The starting design was a nanobody modelled against a histidine kinase, or possibly a single domain of one. Its three binding loops lay along a helix of the target, and CDR3 also reached a neighbouring strand.

Target sequence: MNTATMERPLAAVATGEAAASRSLDLQFSTAHEMHEGLDKAVATLIETAKASACGILVTRLHPGRFQVAVDESVPFGETYESIAA

Starting nanobody: EVKLVESGGGLVQPGGSLRLSCAASGFTHSYKNMGWYRQTPGKQRDLVADIYVGGGTRYGDSVKGRFTISRDNTKNTVYLQMNSLKPEDTAVYYCAARSPVFSFGAYWGQGTQVTVSS

The predicted pose of the binder on its target:
Amino acid sequence: MNTATMERPLAAVATGEAAASRSLDLQFSTAHEMHEGLDKAVATLIETAKASACGILVTRLHPGRFQVAVDESVPFGETYESIAA
Amino acid sequence: EVKLVESGGGLVQPGGSLRLSCAASGFTHSYKNMGWYRQTPGKQRDLVADIYVGGGTRYGDSVKGRFTISRDNTKNTVYLQMNSLKPEDTAVYYCAARSPVFSFGAYWGQGTQVTVSS
Repeated sequence: MNTATMERPLAAVATGEAAASRSLDLQFSTAHEMHEGLDKAVATLIETAKASACGILVTRLHPGRFQVAVDESVPFGETYESIAA
Repeated sequence: EVKLVESGGGLVQPGGSLRLSCAASGFTHSYKNMGWYRQTPGKQRDLVADIYVGGGTRYGDSVKGRFTISRDNTKNTVYLQMNSLKPEDTAVYYCAARSPVFSFGAYWGQGTQVTVSS
């Protein structure tokens, strides 16, 4: 599980560990970064979601902080959104 | 600033072909679901073709087998190849970019006219 922020890319380090990446924990400073970053996070997980025959859940954890995860309760090909309590 | 610019519309005879282009700027189009829609006066916009972030495509029933959507990530551009055009394909064609995160909404281009007439 990667807990690093979107503003500090760990792509070179994270690629060797991507096999465990069914979720991403992301922090954004601006709305523009959030829109692009969340769209990118969904795109990053698409192949894992296809392999699991399910969809992707975007959860807002706190202002500016999100989890994006492959989620078996979400129908294949869909992206659902929620706010954590 | 997010911008979608359609081009390639025009007048063509039945049975002809056209290729529409949609150039995107201000966002990474490969992270969005991209699509083509069409509208005739007084009617709702109809789906023509979608291409999803993962590469899957979807077509309206009336265009399957005749139209092909594709994208070129190096040019941030989406295409619609339209073959075997019929008079009923006459419409304004709109490019759309839709975030997979539904609450972020969609962006639309200005439209390009396609007229199929003998």

Every structure and every effect on binding described here was predicted by computer, and none was measured. Residues are numbered sequentially along each chain, without an antibody numbering scheme.

In CDR1, T28 hydrogen-bonded to the target's E36, Y31 rested against its D39 and K40, and K32 formed a salt bridge with D39. In CDR2, V53 touched target A43, and G54 made a backbone hydrogen bond to target K50. In CDR3, S99 hydrogen-bonded to target D39, P100 lay against target V42, and V101, F102 and S103 gathered at the target's strand residue E81. F104 covered M34, H35 and L38 on the target helix.

The first candidate changed S to L at position 99, where the serine had hydrogen-bonded to target D39. Computed binding went down, and the nanobody could not be placed with confidence. Leucine's side chain cannot donate a hydrogen bond, and it probably crowded the carboxylate with hydrocarbon. The starting design remained the parent sequence, the best so far and the basis for the next candidate.

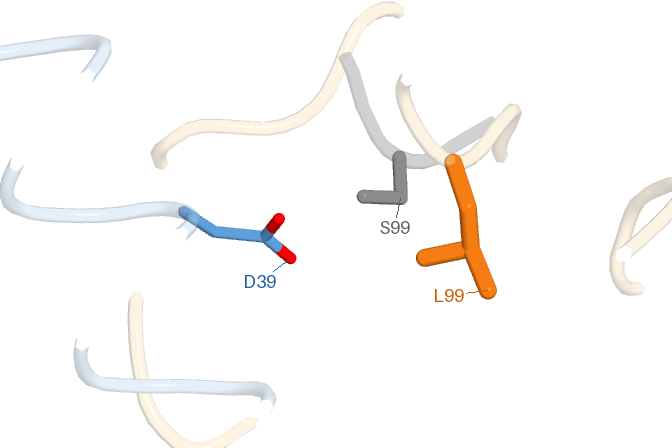
S to L at position 99, overlaid on the parent's pose beside target D39, with the old side chain gray, the new one orange and the target blue. Dashes in these pictures mark polar contacts in a single prediction; the text follows the consensus of the predictions, so the two can differ.

The next candidate combined N to S at position 33, P to Y at 100, V to I at 101 and S to G at 103. N33 had no steady contact, P100 touched target V42, and V101 and S103 met target E81. The combination lowered computed binding and gave no reliable pose. Removing a proline while adding a glycine may have loosened CDR3, although no single change could be blamed.

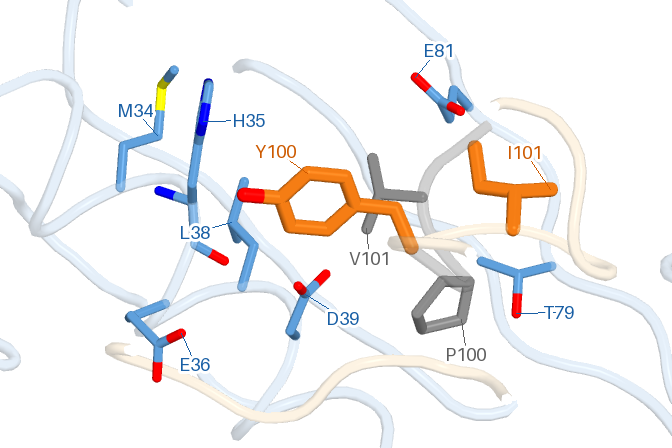
P to Y at 100 and V to I at 101, overlaid on the parent's pose near target L38, D39 and E81.

Position 102, which made a backbone hydrogen bond to target E81, was then changed from F to R. Computed binding went up, and this candidate became the parent sequence. The arginine kept the backbone bond and added a salt bridge to target E78, while the binder's V53 gained contact with target I46. A positive side chain probably suited this acidic stretch better than a phenyl ring had.

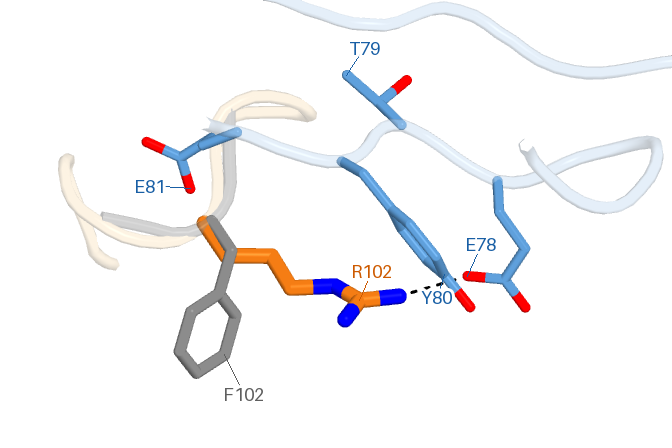
F to R at position 102, with target E78, T79, Y80 and E81.

Another candidate carried T to N at position 28, V to T at 101, R to D at 102 and A to E at 106. T28 had bonded to target E36, V101 had touched target E81, and R102 had engaged target E78 and E81, while A106 had no lasting partner. Computed binding fell sharply, with no trustworthy pose. New negative charges near an acidic surface were a plausible cause, though the other changes may also have contributed.

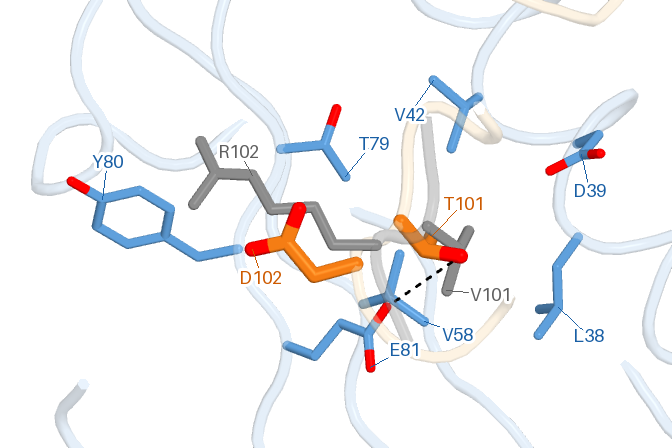
V to T at 101 and R to D at 102, with target L38, T79, Y80 and E81.

F to N at position 27 came with Y to I at 31, V to I at 101 and R to M at 102. In the parent sequence, F27 grazed target E36, Y31 lay across target E36, D39, K40 and A43, V101 met target E81, and R102 paired with target E78. A large drop in computed binding followed, and the binding geometry was uncertain. Losing the CDR1 aromatic rings or the salt bridge could have been responsible.

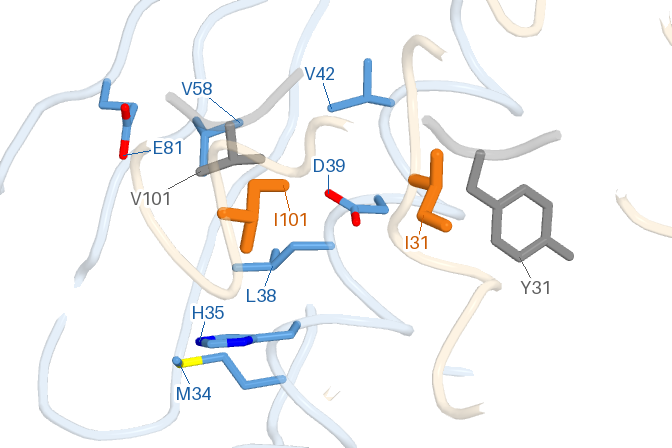
V to I at 101 and Y to I at 31, superimposed on the parent's pose near target L38, D39 and E81.

The following candidate changed G to D at position 54, S to K at 99, S to Y at 103 and F to N at 104. The first three had hydrogen-bonded to target K50, D39 and E81 respectively, and F104 had covered target M34, H35 and L38. Computed binding went far down, and no convincing complex emerged. Enlarging three small residues and making a hydrophobic one polar probably disturbed several parts of the interface at once.

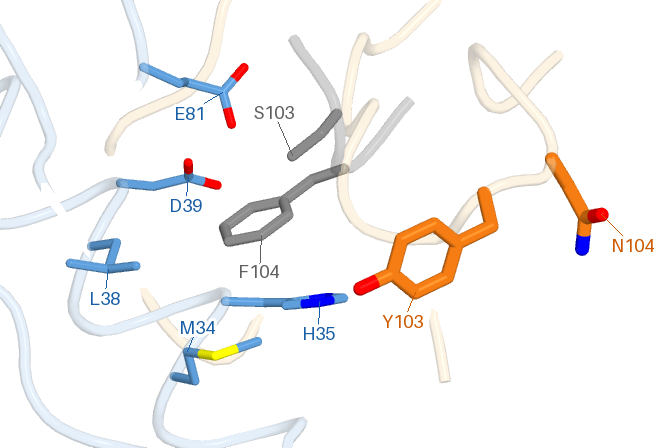
S to Y at 103 and F to N at 104, overlaid on the parent's pose near target M34, H35, L38 and E81.

K to R at position 32 was tried with R to Y at 102, S to R at 103 and F to T at 104. The old residues supplied salt bridges to target D39 and E78, hydrogen bonds to E81 and packing around L38. This set sent computed binding steeply down and left the pose unresolved. The net charge was no less positive than before, which suggested that attraction to an acidic surface could not replace local fit.

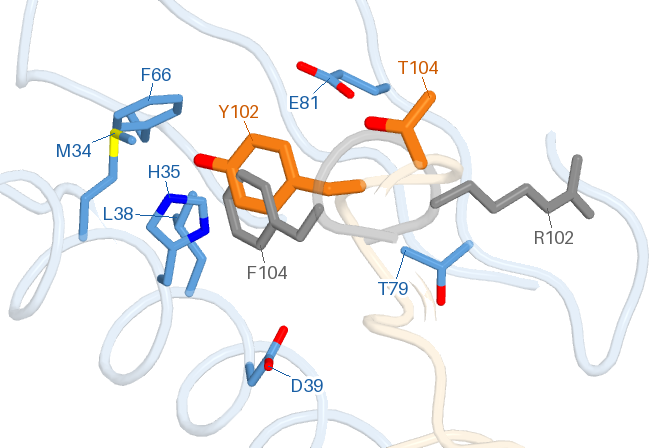
R to Y at 102 and F to T at 104, with target M34, H35, L38 and E81.

A single change, Y to H at position 31, replaced the ring lying over target E36, D39, K40 and A43. Computed binding stayed about level, and the parent sequence was kept. Histidine still touched D39, K40 and A43. Target E36 lost a hydrogen bond from the binder's T28 but gained a salt bridge from its K32, which also settled against D39. The smaller ring apparently did much of the tyrosine's work.

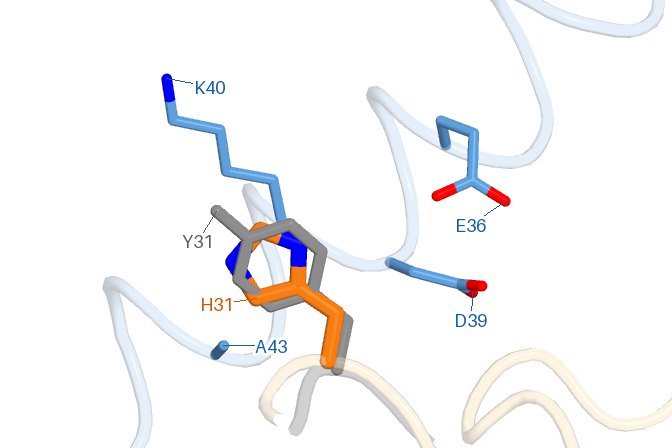
Y to H at position 31, with target E36, D39, K40 and A43.

Y to F at position 31 was next combined with P to Y at 100, V to I at 101 and S to G at 103. Y31 sat on the target helix, P100 against its D39 and V42, and the other two at target E81. Computed binding dropped heavily, without a dependable pose. The same three CDR3 changes had appeared in an earlier unfavorable candidate, which cast suspicion on them as a group and left the phenylalanine's effect unknown.

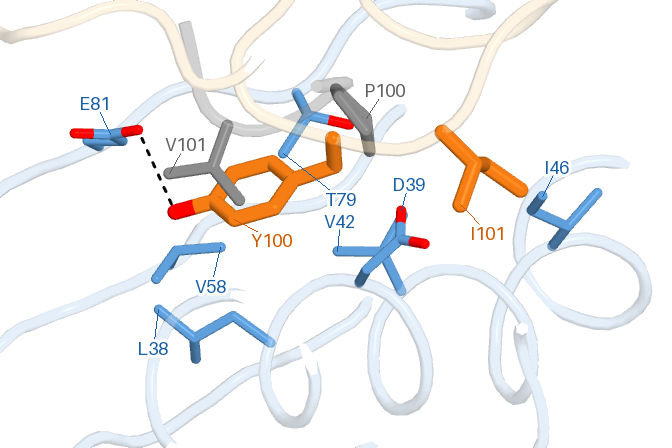
P to Y at 100 and V to I at 101, with target D39, V42, I46 and E81.

V to Y at position 101 altered only the residue resting against target E81. Computed binding went down a long way, and no pose could be assigned with confidence. The space between the target's helix and strand may have been too tight for a tyrosine ring.

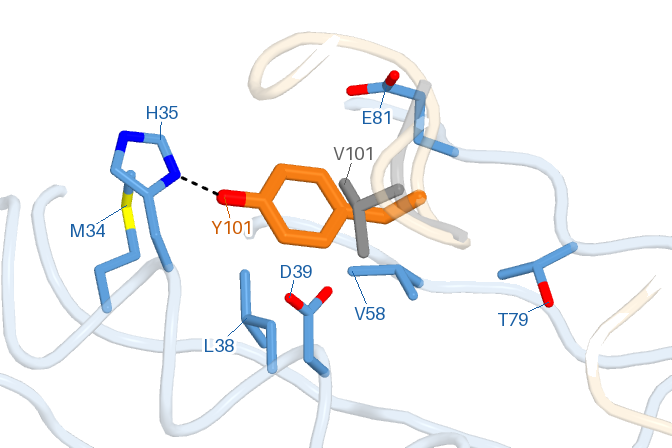
V to Y at position 101, with target L38, V58, T79 and E81.

At position 27, where the side chain only brushed target E36, F was changed to R. The result was a steep fall in computed binding, with no settled placement. So slight a contact did not explain the loss. Phenylalanine here often packs into the nanobody itself, so it may have supported the shape of CDR1.

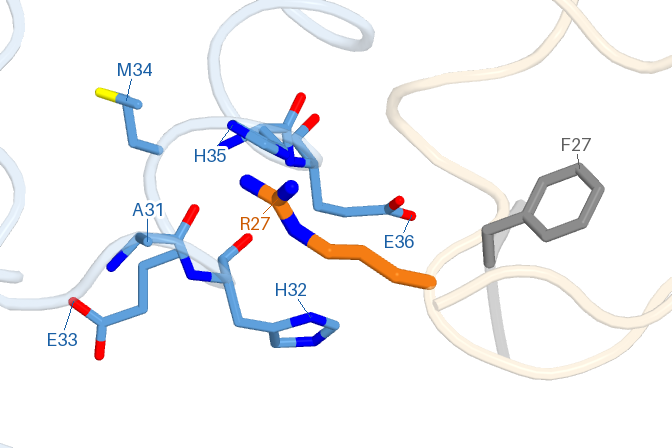
F to R at position 27, superimposed on the parent's pose near target E33, H35 and E36.

S to W at position 103 replaced a residue that bonded to target E81 through both backbone and side chain. Computed binding rose, making this the new parent sequence. The tryptophan lay against target L38, V58, F66 and E81, while the binder's V101 gained contact with L38 and its R102 with E81. Covering this largely hydrophobic patch seemed to more than repay the lost hydrogen bonds.

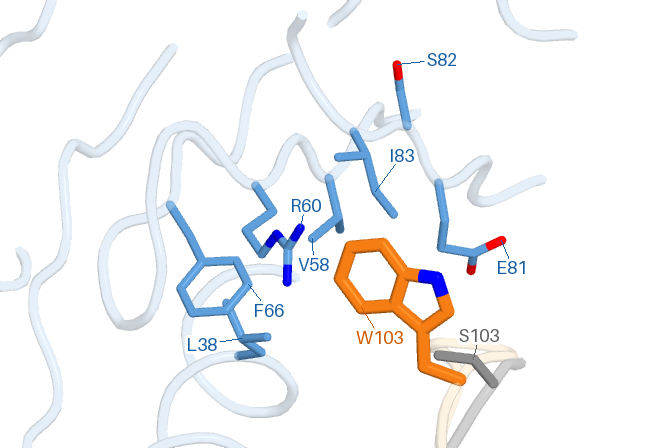
S to W at position 103, with target L38, V58, F66 and E81.

Beside it, F to L at position 104 shortened the side chain covering target M34, H35 and L38. Computed binding went down. Leucine held H35 and L38 but no longer reached M34, and the binder's V101 lost its contacts with target L38 and E81. The larger ring probably helped seat this version of the loop.

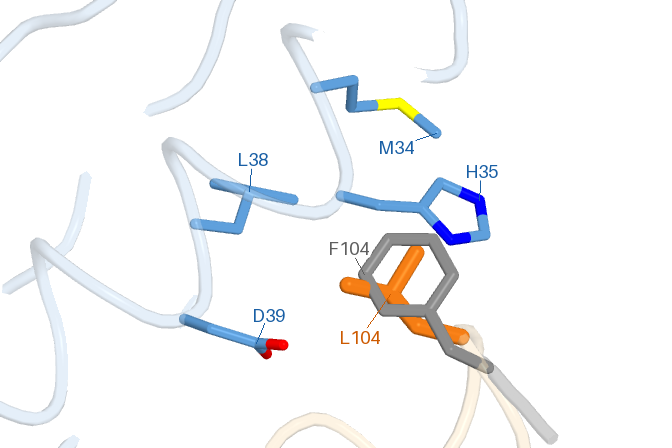
F to L at position 104, with target M34, H35, L38 and D39.

In CDR2, G to F at position 56 placed a ring where there had been no steady target contact. Computed binding fell greatly, and the complex could not be modelled reliably. The contacts offered no explanation, though crowding within the loop was possible.

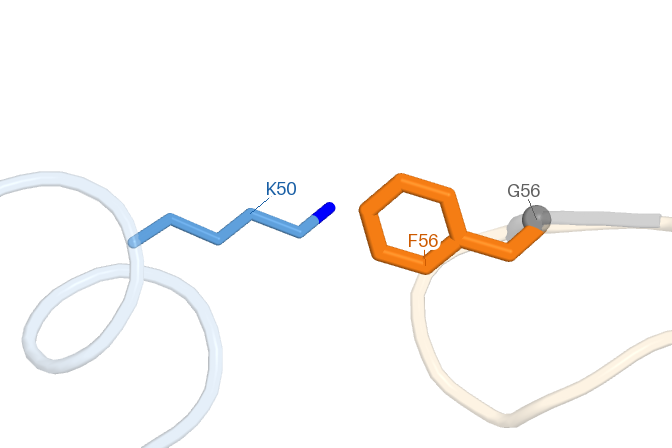
G to F at position 56, overlaid on the parent's pose beside target K50.

Y to K at position 31 put a flexible, charged chain in place of the ring over target E36, D39, K40 and A43. Computed binding went sharply down, leaving the pose in doubt. Since histidine had been tolerated, this site seemed to prefer a flat ring, and lysine may also have been repelled by target K40.

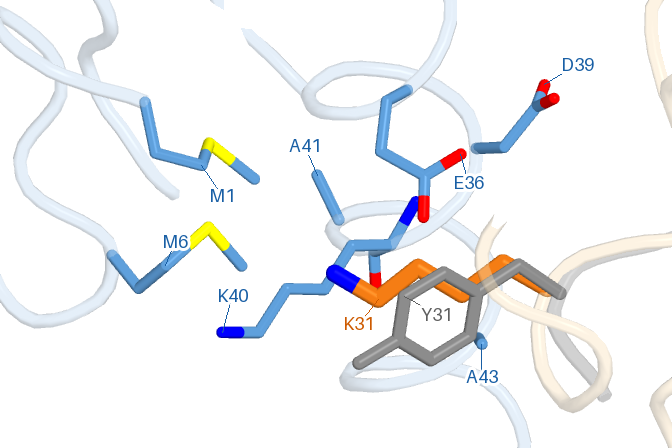
Y to K at position 31, superimposed on the parent's pose near target E36, D39, K40 and A43.

V to T at position 101 exchanged a methyl group for a hydroxyl in a residue that now touched target L38 and E81. The loss in computed binding was large, and no credible pose was found. Because the two side chains are nearly the same shape, the cost of burying a polar group was the likely reason.

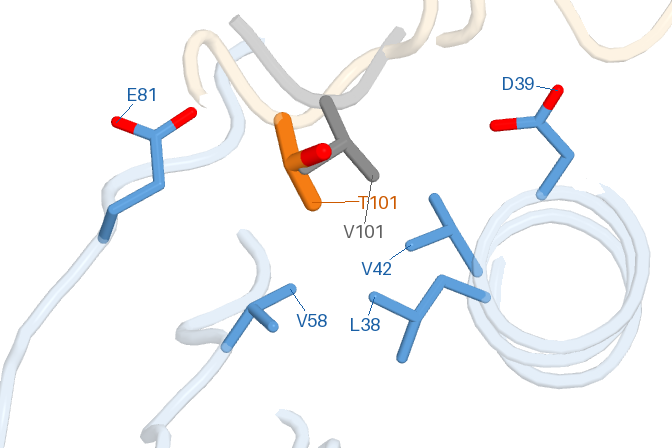
V to T at position 101, with target L38, V42, V58 and E81.

A further candidate joined Y to R at position 52, G to F at 56, W to S at 103 and F to L at 104. Y52 and G56 had no steady contacts, W103 covered the patch around target V58 and F66, and F104 lay on target M34, H35 and L38. Computed binding went up, and all four changes passed into the parent sequence. F56 rested against target K50, F76 and G77, and R52 just grazed G77. S103 restored the hydrogen bonds to target E81, and L104 touched target H35 and L38, while the extra V101 and R102 packing that had come with tryptophan disappeared.

Taken singly, F56 and L104 had each lowered computed binding, and serine had done less well than tryptophan at 103. Replacing Y52 may have made room for F56, or the smaller CDR3 residues may have let CDR2 approach the target, but no candidate separated these possibilities.

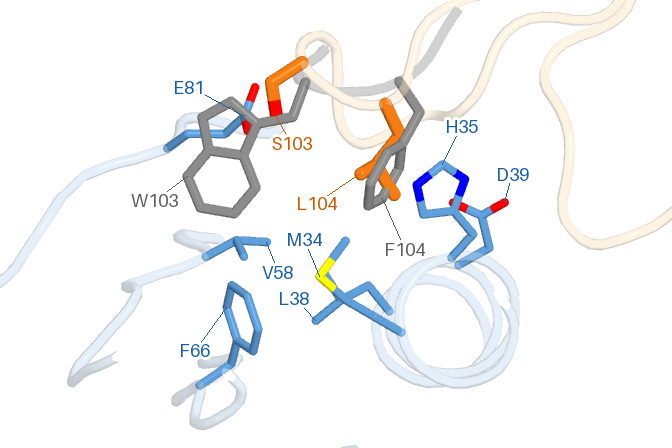
W to S at 103 and F to L at 104, with target H35, L38, V58, F66 and E81.

V to A at position 101 trimmed the side chain lying against target E81. Computed binding declined, so valine was retained. Alanine still touched E81, and the binder's P100 gained contact with target T79, but a lone methyl group probably filled the space less well.

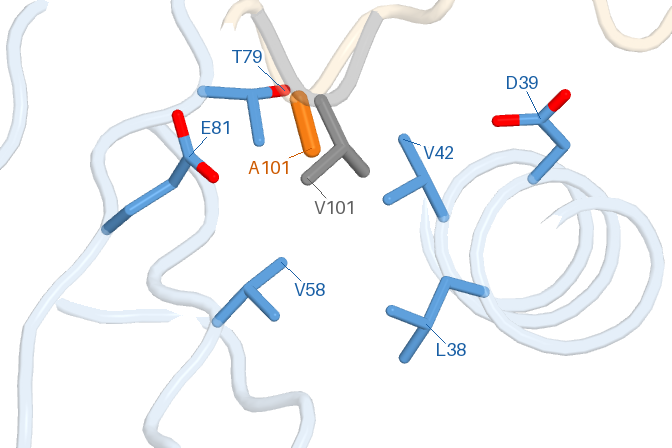
V to A at position 101, with target L38, V42, T79 and E81.

The best design overall differed from the start by Y to R at position 52, G to F at 56, F to R at 102 and F to L at 104. Its computed binding was far above that of the starting design, and its interface was predicted with moderate confidence.

Final nanobody: EVKLVESGGGLVQPGGSLRLSCAASGFTHSYKNMGWYRQTPGKQRDLVADIRVGGFTRYGDSVKGRFTISRDNTKNTVYLQMNSLKPEDTAVYYCAARSPVRSLGAYWGQGTQVTVSS

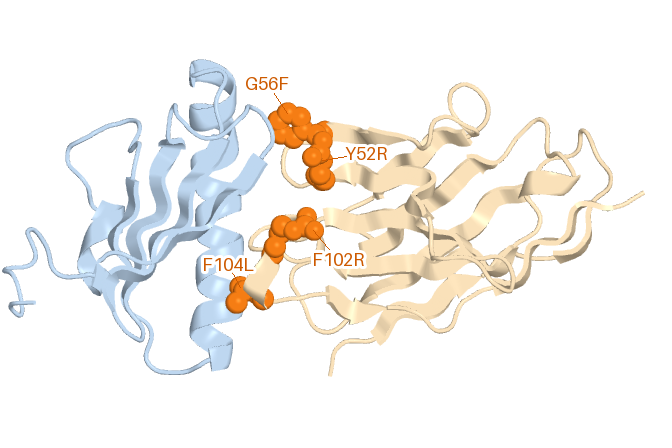
The final complex, with the target pale blue, the binder pale orange and the side chains that differ from the start as orange spheres.

The predictions favored a binder that met the target's acidic helix with well-placed polar groups: T28 at target E36, and K32 and S99 at target D39. They also favored a flat ring, tyrosine or histidine, at binder position 31 and a compact hydrophobic residue at 101, where valine outdid alanine, threonine and tyrosine. P100 stayed against target V42, though it was never varied alone. Arginine was preferred to phenylalanine at 102, where the final model retained the backbone bond to target E81 but not the salt bridge to E78.

Other preferences depended on context. Binder position 103 could either bond to target E81 with serine or cover the nearby hydrophobic patch with tryptophan. Position 104 was hydrophobic in every favored design, with phenylalanine better than leucine beside W103. F56 extended the interface to target F76 and G77, but only in the company of R52, S103 and L104. The predictions argued against leucine at 99, lysine at 31, arginine in place of F27, and a polar or bulky residue at 101. Less certainly, because these changes came in groups, they also disfavored adding acidic residues to the loops facing this target.